Interviewer: The target is a YokU-like protein, or possibly one domain of it: MKEWNECPYCKQIFNAHEIGLYYFDVDMTVHSMCPSCHKIFVGFCVLPGKFSTSEVEDEFDILSTFCALNKKVDDGTVTQKEIEDCRELVDWYE

The starting binder is a nanobody: EVQLVESGGGLVQAGESLRLSCAASGSLSDFDGMGWYRQPPGKQREGVAAIFSNGIIKYAESVKGRFAISKANAKNTVYLQMNSLRPEDTAVYYCKVAANLRQYWGQGTQVTVSS

A model of the two together, with the target as the first chain:
Amino acid sequence: MKEWNECPYCKQIFNAHEIGLYYFDVDMTVHSMCPSCHKIFVGFCVLPGKFSTSEVEDEFDILSTFCALNKKVDDGTVTQKEIEDCRELVDWYE
Amino acid sequence: EVQLVESGGGLVQAGESLRLSCAASGSLSDFDGMGWYRQPPGKQREGVAAIFSNGIIKYAESVKGRFAISKANAKNTVYLQMNSLRPEDTAVYYCKVAANLRQYWGQGTQVTVSS
Repeated sequence: MKEWNECPYCKQIFNAHEIGLYYFDVDMTVHSMCPSCHKIFVGFCVLPGKFSTSEVEDEFDILSTFCALNKKVDDGTVTQKEIEDCRELVDWYE
Repeated sequence: EVQLVESGGGLVQAGESLRLSCAASGSLSDFDGMGWYRQPPGKQREGVAAIFSNGIIKYAESVKGRFAISKANAKNTVYLQMNSLRPEDTAVYYCKVAANLRQYWGQGTQVTVSS
């Protein structure tokens, strides 16, 4: 199992334990926030001790928010508060 | 400000197909998410299908393999192709879009599937 991950956007290499957000959507697709550039990418990770899921009805708002955050990162307008709010958007489980 | 107008609903027999359209007043390339919800008689509104600007497409389990969401940016329109319709697909269908953390809903179009 791969322990090292690469952000598909900024190419920073990191350990799976450095990822600040793991969201498993209803199709078991994993969404992860890069610890360096904060863009949210679809990717594999080593099973973390902490992860997040959501109900089907909430998923549209969650995934739309991820897309909106990525636009703000690309535009250079994202704030630390927006990053923190995105990380807290979903319920955490261990 | 985004306004959404659904069309294409109607009465059909089980096993037939319908295509719903949702015309938007804004550019689809500016939307973070676009989707379809439905409210069956006497039940809560539920998600049916969604397409996101990152390329992800989602379906409710009950419609997988029968329904297909798509968009045509040139026409500013989101579609829901509904094949192999069943009586339990009877509902008011709503278009929803998200742009820059705002949510917009259409007025709904009725789909009735008789056995």

Where do they meet?

Designer: Mainly along a helical stretch of the target that includes F60, D61, L63, S64, C67, A68 and K71, with D25 and D27 alongside. The binder's A50, F52, K96 and A98 surround target F60, while its D32, K58 and K96 form salt bridges. Numbering is sequential along each chain, with no antibody scheme. Every structure and binding outcome here is a computed prediction, not a measurement.

Interviewer: Each step mutates the binder and is compared with the best design so far, the parent. What does F52E+I56T do?

Designer: Predicted binding is greatly reduced, and no reliable pose emerges. In the parent's CDR2, F52 rests against target F60, L63 and S64, while I56 only grazes target H31 and V42. Putting a charge on that largely hydrophobic patch is the likelier problem.

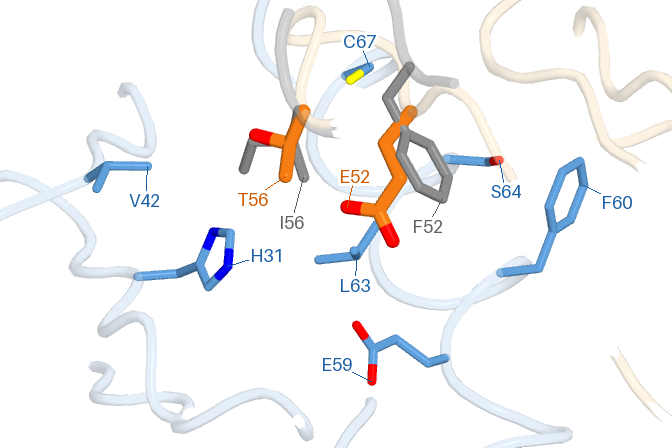
F52E+I56T overlaid on the parent's pose near target F60, L63 and V42, with old side chains gray, new ones orange and target residues blue. Throughout, dashed lines are the polar contacts of just the one model drawn; the text goes by what most predictions agree on, which may be fewer bonds.

Interviewer: What about G35Q+K96R?

Designer: Predicted binding is essentially unchanged, so the parent stays. In CDR1, Q35 packs against target F60, which glycine hardly reached, and hydrogen-bonds to S64. In CDR3, R96 keeps the salt bridge to target D61 but loses F60. Binder Y37 gains contact with F60, while A98 loses it and D32 leaves target S64. The gains and losses seem to cancel.

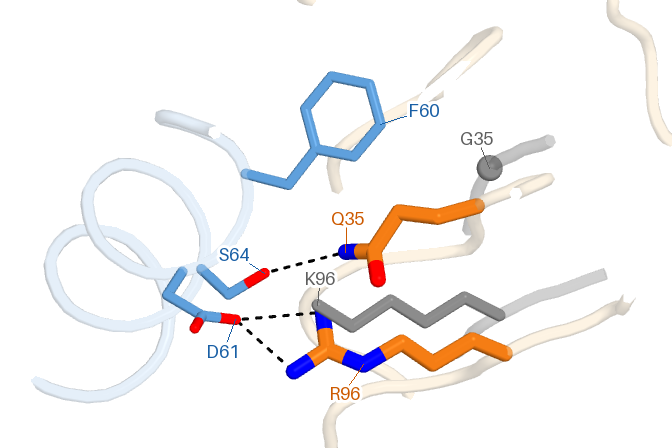
G35Q+K96R with target F60, D61 and S64.

Interviewer: And G35Y+I56T?

Designer: Predicted affinity decreases sharply, with no dependable placement of the binder. Position 35 accepted glutamine alongside R96, but a rigid tyrosine ring may crowd target F60. I56T also featured in the earlier loss, so it could be responsible too.

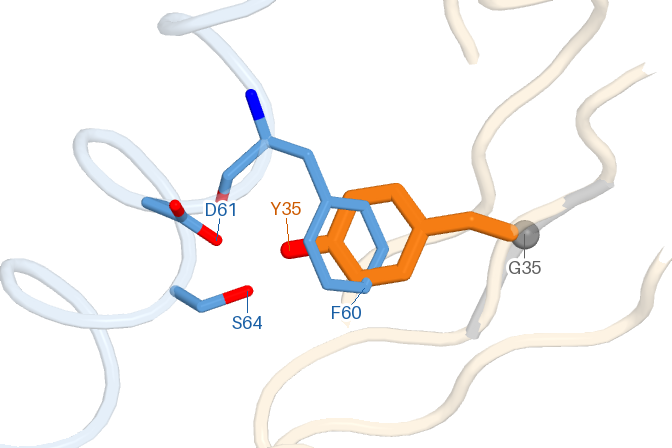
G35Y laid onto the parent's pose beside target F60, D61 and S64.

Interviewer: How does K96N+N100A fare?

Designer: Predicted binding is much reduced, and the pose is uncertain. In the parent, K96 packs against target F60 and pairs with D61, while N100 hydrogen-bonds to target K71. Asparagine lacks lysine's reach and charge, and alanine's side chain cannot hydrogen-bond, so CDR3 probably loses its hold at both places.

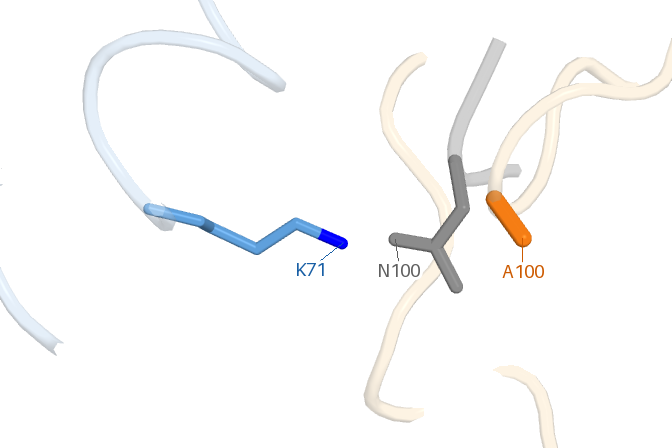
N100A overlaid on the parent's pose near target K71.

Interviewer: What happens with N54L+K58N?

Designer: There is a large decrease in predicted affinity, without a credible pose. The parent's N54 lies against target C67. Its K58 packs against target D25 and L63 and forms salt bridges with D25, D27 and E59. A short, neutral side chain would serve that acidic cluster poorly, though N54L may contribute.

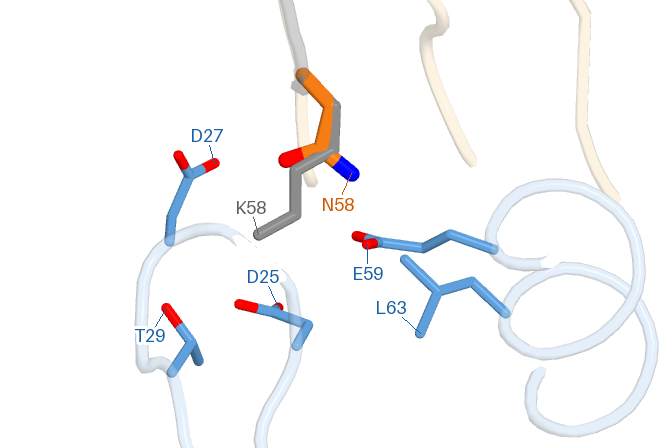
K58N on the parent's pose, with target D25, D27, E59 and L63.

Interviewer: And G33A+A98L?

Designer: Predicted binding is heavily reduced, and the binder finds no settled position. G33 in CDR1 skims target F60 and S64, and A98 in CDR3 packs against F60. Both mutations add bulk beside the same ring, where I suspect space is tight.

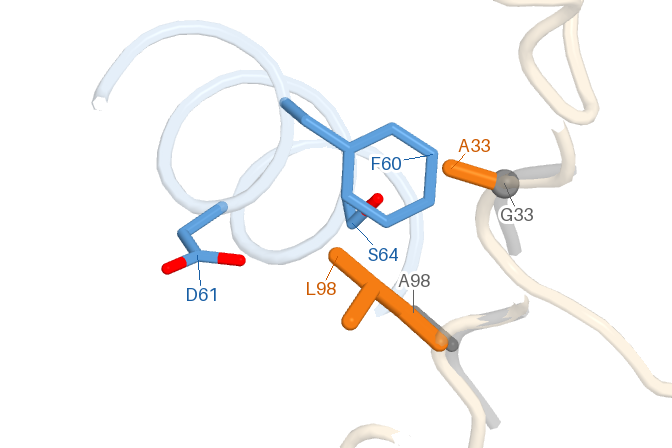
G33A+A98L superimposed on the parent's pose around target F60 and S64.

Interviewer: What does F52L+N54Y give?

Designer: A steep decrease in predicted affinity, with no trustworthy pose. Leucine is hydrophobic but lacks the flat face that F52 offers target F60 and L63. Tyrosine is also much larger than the asparagine beside target C67. Either could spoil the fit of CDR2.

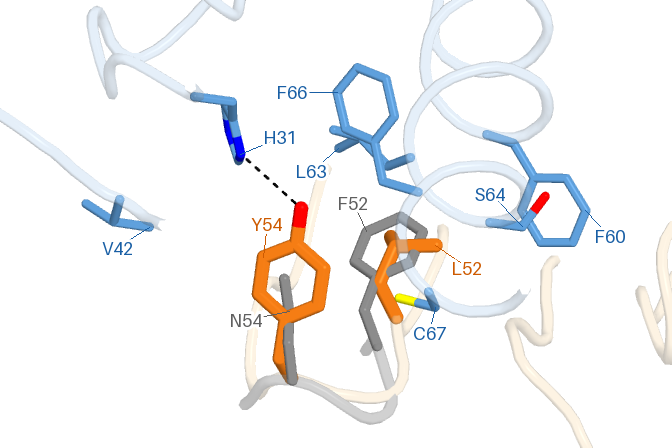
F52L+N54Y with target F60, L63, S64 and C67.

Interviewer: How about G33V+A98H?

Designer: Predicted binding is greatly reduced, and the docking is unreliable. A branched side chain and a ring replace two very small residues near target F60. As with G33A+A98L, crowding is plausible, but neither pair shows which position is the sensitive one.

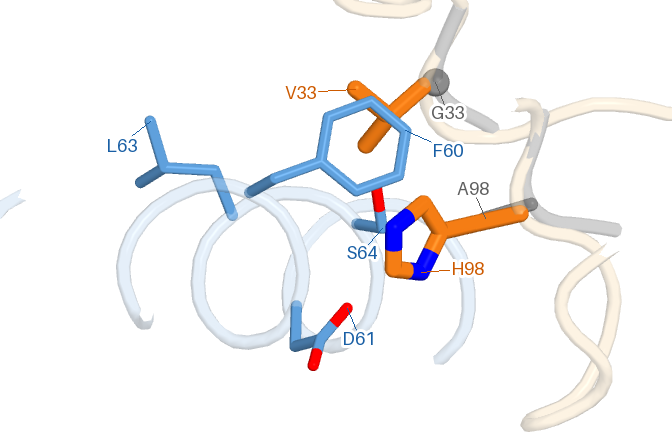
G33V+A98H overlaid on the parent's pose near target F60, L63 and S64.

Interviewer: And A98S+N100D?

Designer: Predicted affinity decreases, though less severely. S98 packs against target F60 as alanine did, and D100 turns the hydrogen bond with target K71 into a salt bridge. Those contacts don't explain the loss. Binder D32 already pairs with K71, so a second acid might add little while being costly to strip of water.

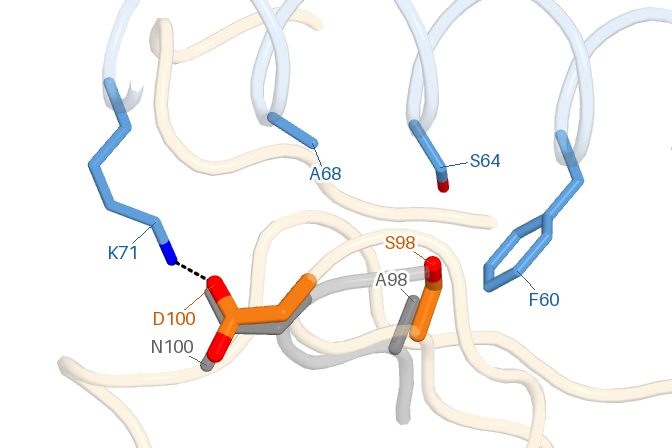
A98S+N100D with target F60, S64, A68 and K71.

Interviewer: What comes of I56V+K96I?

Designer: Predicted binding is reduced by a wide margin, leaving no convincing pose. Valine only trims a side chain at the fringe, near target H31 and V42. Isoleucine at 96 cannot replace the salt bridge to target D61, which seems the more serious change.

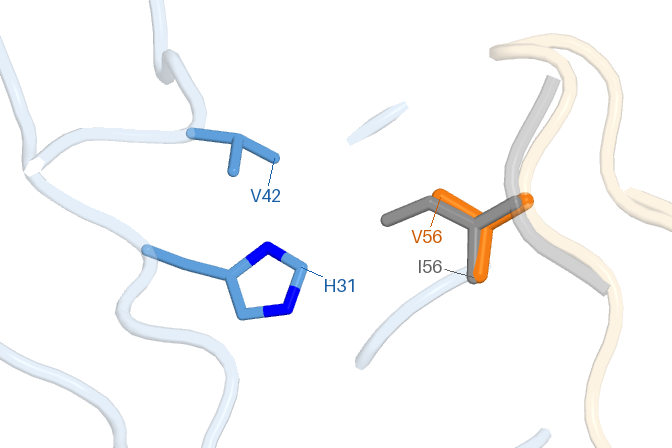
I56V placed on the parent's pose beside target H31 and V42.

Interviewer: And N54T+K58Y?

Designer: Predicted affinity decreases steeply, and the binder's placement is doubtful. Tyrosine has length but no positive charge for target D25, D27 and E59. That fits the K58N result, although both steps also alter N54, the contact with target C67.

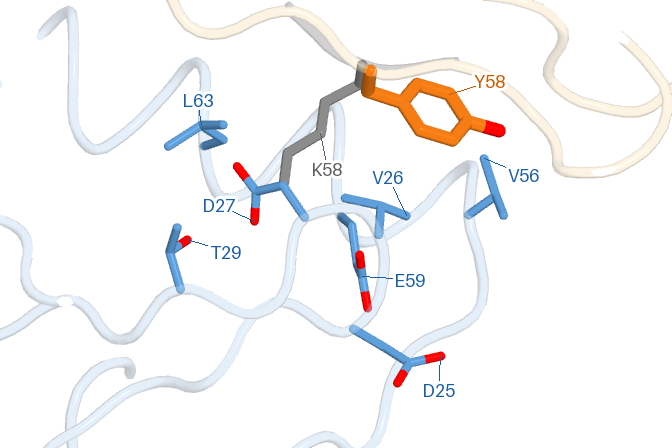
K58Y with target D25, D27, E59 and L63.

Interviewer: What about D32N+N54Y?

Designer: Predicted binding is strongly reduced, with no clear pose. In CDR1, D32 nestles against target S64, C67 and A68 and forms a salt bridge with K71. Asparagine keeps roughly that shape but drops the charge. N54Y appeared in another large loss, so I cannot single out the missing bridge.

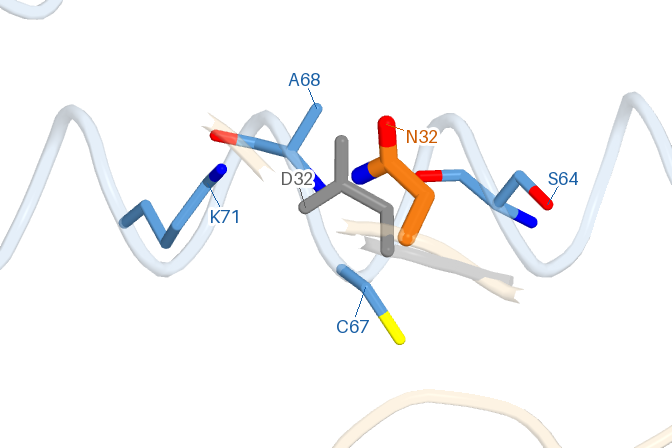
D32N overlaid on the parent's pose among target S64, C67, A68 and K71.

Interviewer: How does F52Y+A98S do?

Designer: Predicted binding is improved, and this becomes the parent. Y52 keeps an aromatic ring against target F60 and L63, though it no longer packs against S64. S98 stays small and still meets F60, while binder K58 loses its contact with L63. The contacts offer no obvious reason for the gain. Since A98S also appeared in a losing pair, tyrosine is the tempting explanation, but neither is tested alone.

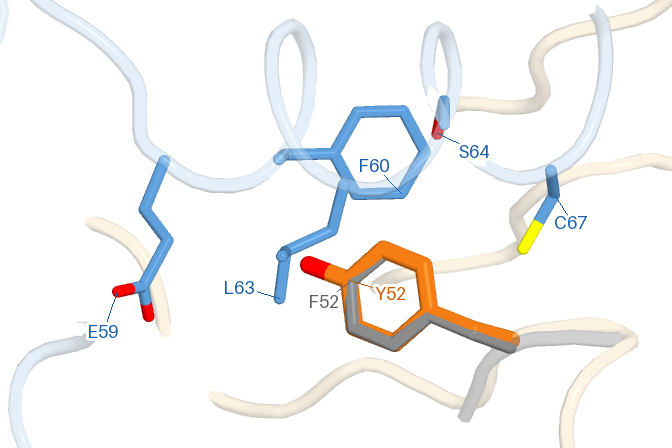
F52Y with target E59, F60, L63, S64 and C67.

Interviewer: With Y52 and S98 in place, what does S53Y+K96E do?

Designer: It brings a large decrease in predicted affinity and no reliable pose. Glutamate at 96 puts a negative charge where lysine paired with target D61, which should be repulsive. In CDR2, S53 only brushes target C67, and a tyrosine there might not fit.

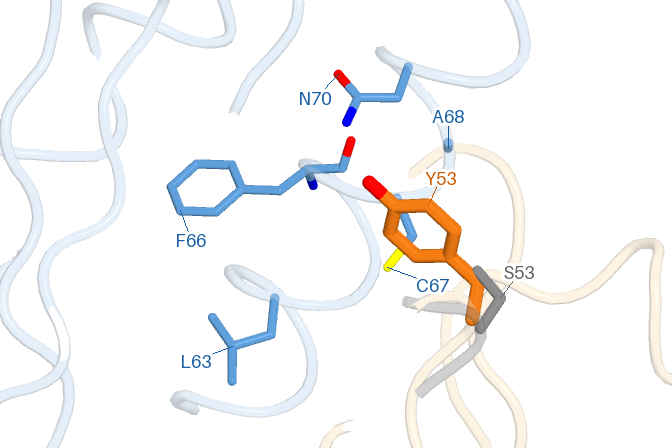
S53Y laid onto the parent's pose near target L63, F66, C67 and N70.

Interviewer: And D32L+K96Y?

Designer: Predicted binding is far reduced, and the arrangement of the complex is uncertain. These mutations remove the charges that pair with target K71 and D61. Leucine and tyrosine offer hydrophobic surface, but apparently that cannot compensate.

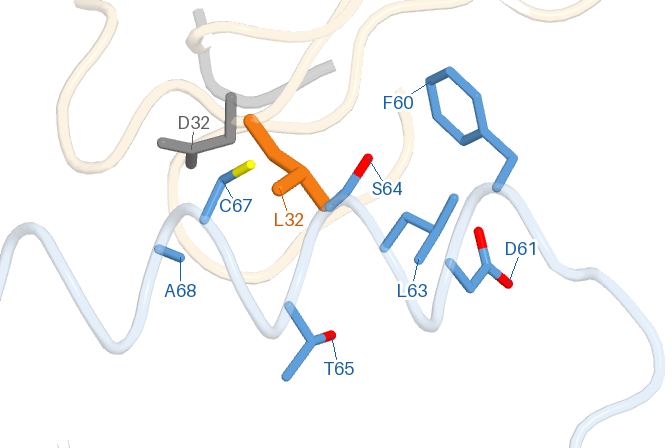
D32L superimposed on the parent's pose near target S64, C67 and A68.

Interviewer: What happens with K58N+L101V?

Designer: Predicted affinity decreases sharply, without a dependable pose. This parent's K58 forms salt bridges with target D25 and D27, and L101 in CDR3 packs against target T65 and A68. Valine shortens that reach. However, K58 has now been replaced in a large loss that leaves N54 intact, which strengthens the case for the lysine.

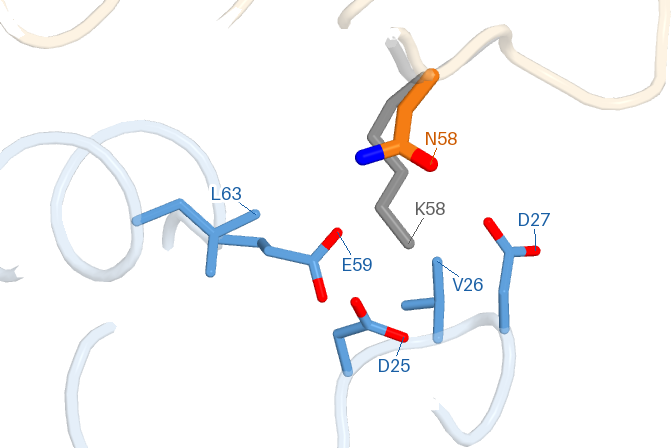
K58N overlaid on the parent's pose beside target D25, D27 and E59.

Interviewer: How about L28I+L101I?

Designer: Predicted affinity increases, so both mutations are carried forward. Position 28 in CDR1 has no lasting target contact with either residue. I101 keeps target A68 but gives up T65. Elsewhere, the backbone of binder F31 gains a hydrogen bond to target K71, binder Q103 packs against target D61, and N100 loses its bond to K71. Isoleucine branches closer to the backbone than leucine, so either mutation might reseat its loop.

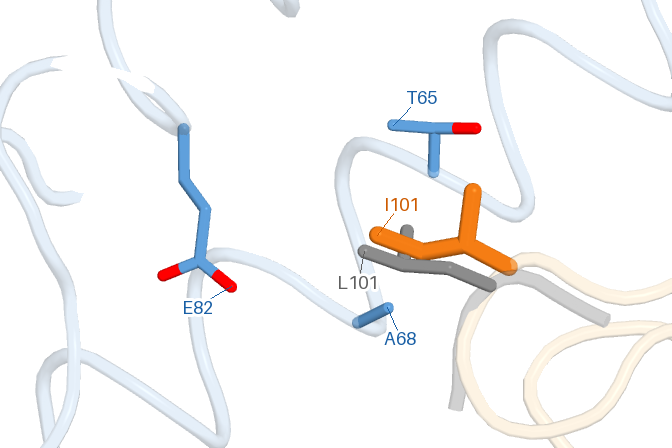
L101I with target T65, A68 and E82.

Interviewer: And N100D+I101L on that parent?

Designer: Predicted binding is greatly reduced. N100 was only grazing target K72, whereas D100 forms a salt bridge with K71, and L101 regains target T65 alongside A68. Yet the F31 backbone bond to K71 and the Q103 contact with D61 both disappear. Those may matter more than the additions. N100D is again part of a loss, though the return to leucine could share the blame.

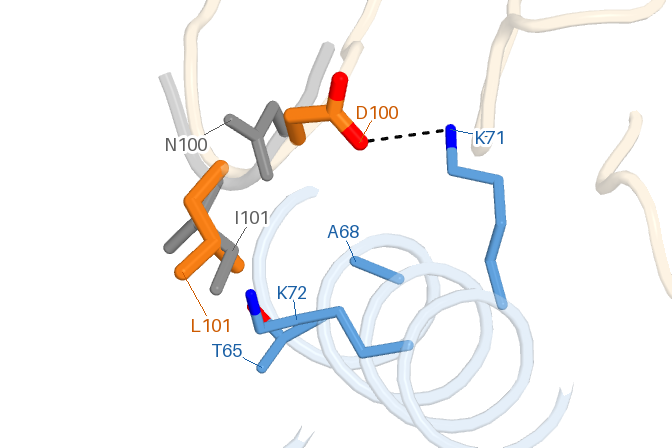
N100D+I101L with target T65, A68, K71 and K72.

Interviewer: What does D30G+K96R give?

Designer: A large decrease in predicted affinity, with no credible pose. The parent's D30 scarcely reaches target K71, but glycine could loosen CDR1 beside F31 and D32. K96R was tolerated alongside G35Q, so the cause may be D30G, or arginine may not suit these surroundings.

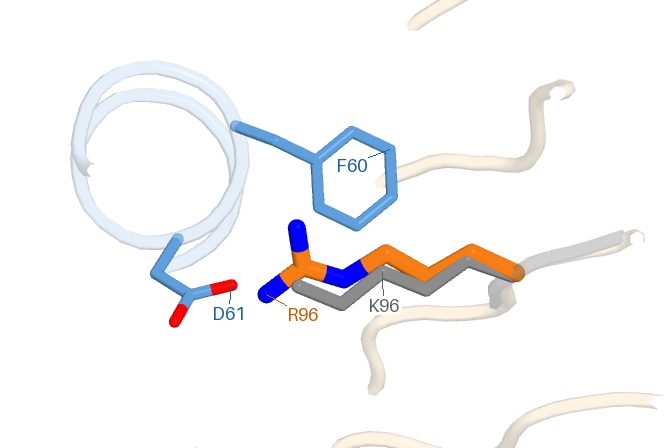
K96R overlaid on the parent's pose beside target F60 and D61.

Interviewer: Which design comes out best overall?

Designer: The one carrying L28I+F52Y+A98S+L101I. Its predicted binding is greatly improved over the start, and its interface is modelled with confidence.

Its sequence is: EVQLVESGGGLVQAGESLRLSCAASGSISDFDGMGWYRQPPGKQREGVAAIYSNGIIKYAESVKGRFAISKANAKNTVYLQMNSLRPEDTAVYYCKVSANIRQYWGQGTQVTVSS

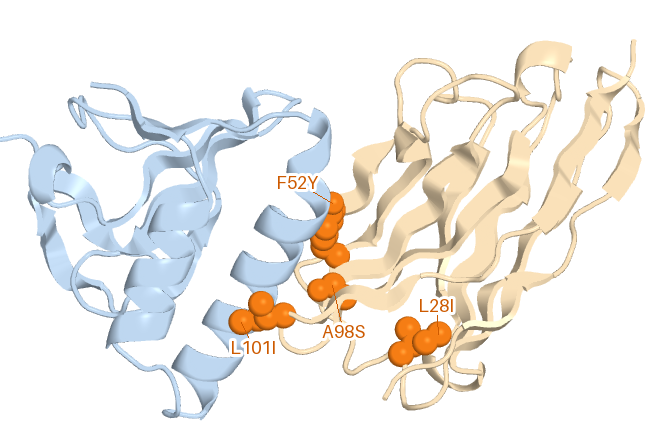
The final complex, with the target pale blue, the binder pale orange and the side chains changed from the start as orange spheres.

Interviewer: So what does this target want from a binder?

Designer: The predictions favor a close fit around target F60, with complementary charges on either side. That means an aromatic ring at binder position 52, tyrosine in the best design, against F60 and L63, and small neighbors such as G33, A50 and S98. They favor binder K58 for the target's D25, D27 and E59, K96 for its D61 and F60, and D32 for its K71. Binder N54 rests against target C67, I101 against A68 and Q103 against D61, while the F31 backbone bonds to K71.

The predictions disfavor removing or reversing those charges, adding bulk at 33 and 98 together, replacing N54, and putting aspartate at 100, despite its extra salt bridge. Because the mutations come in pairs, each single-position preference is an inference. The computed gains come from conservative substitutions that preserve the charge pairs and the packing around target F60.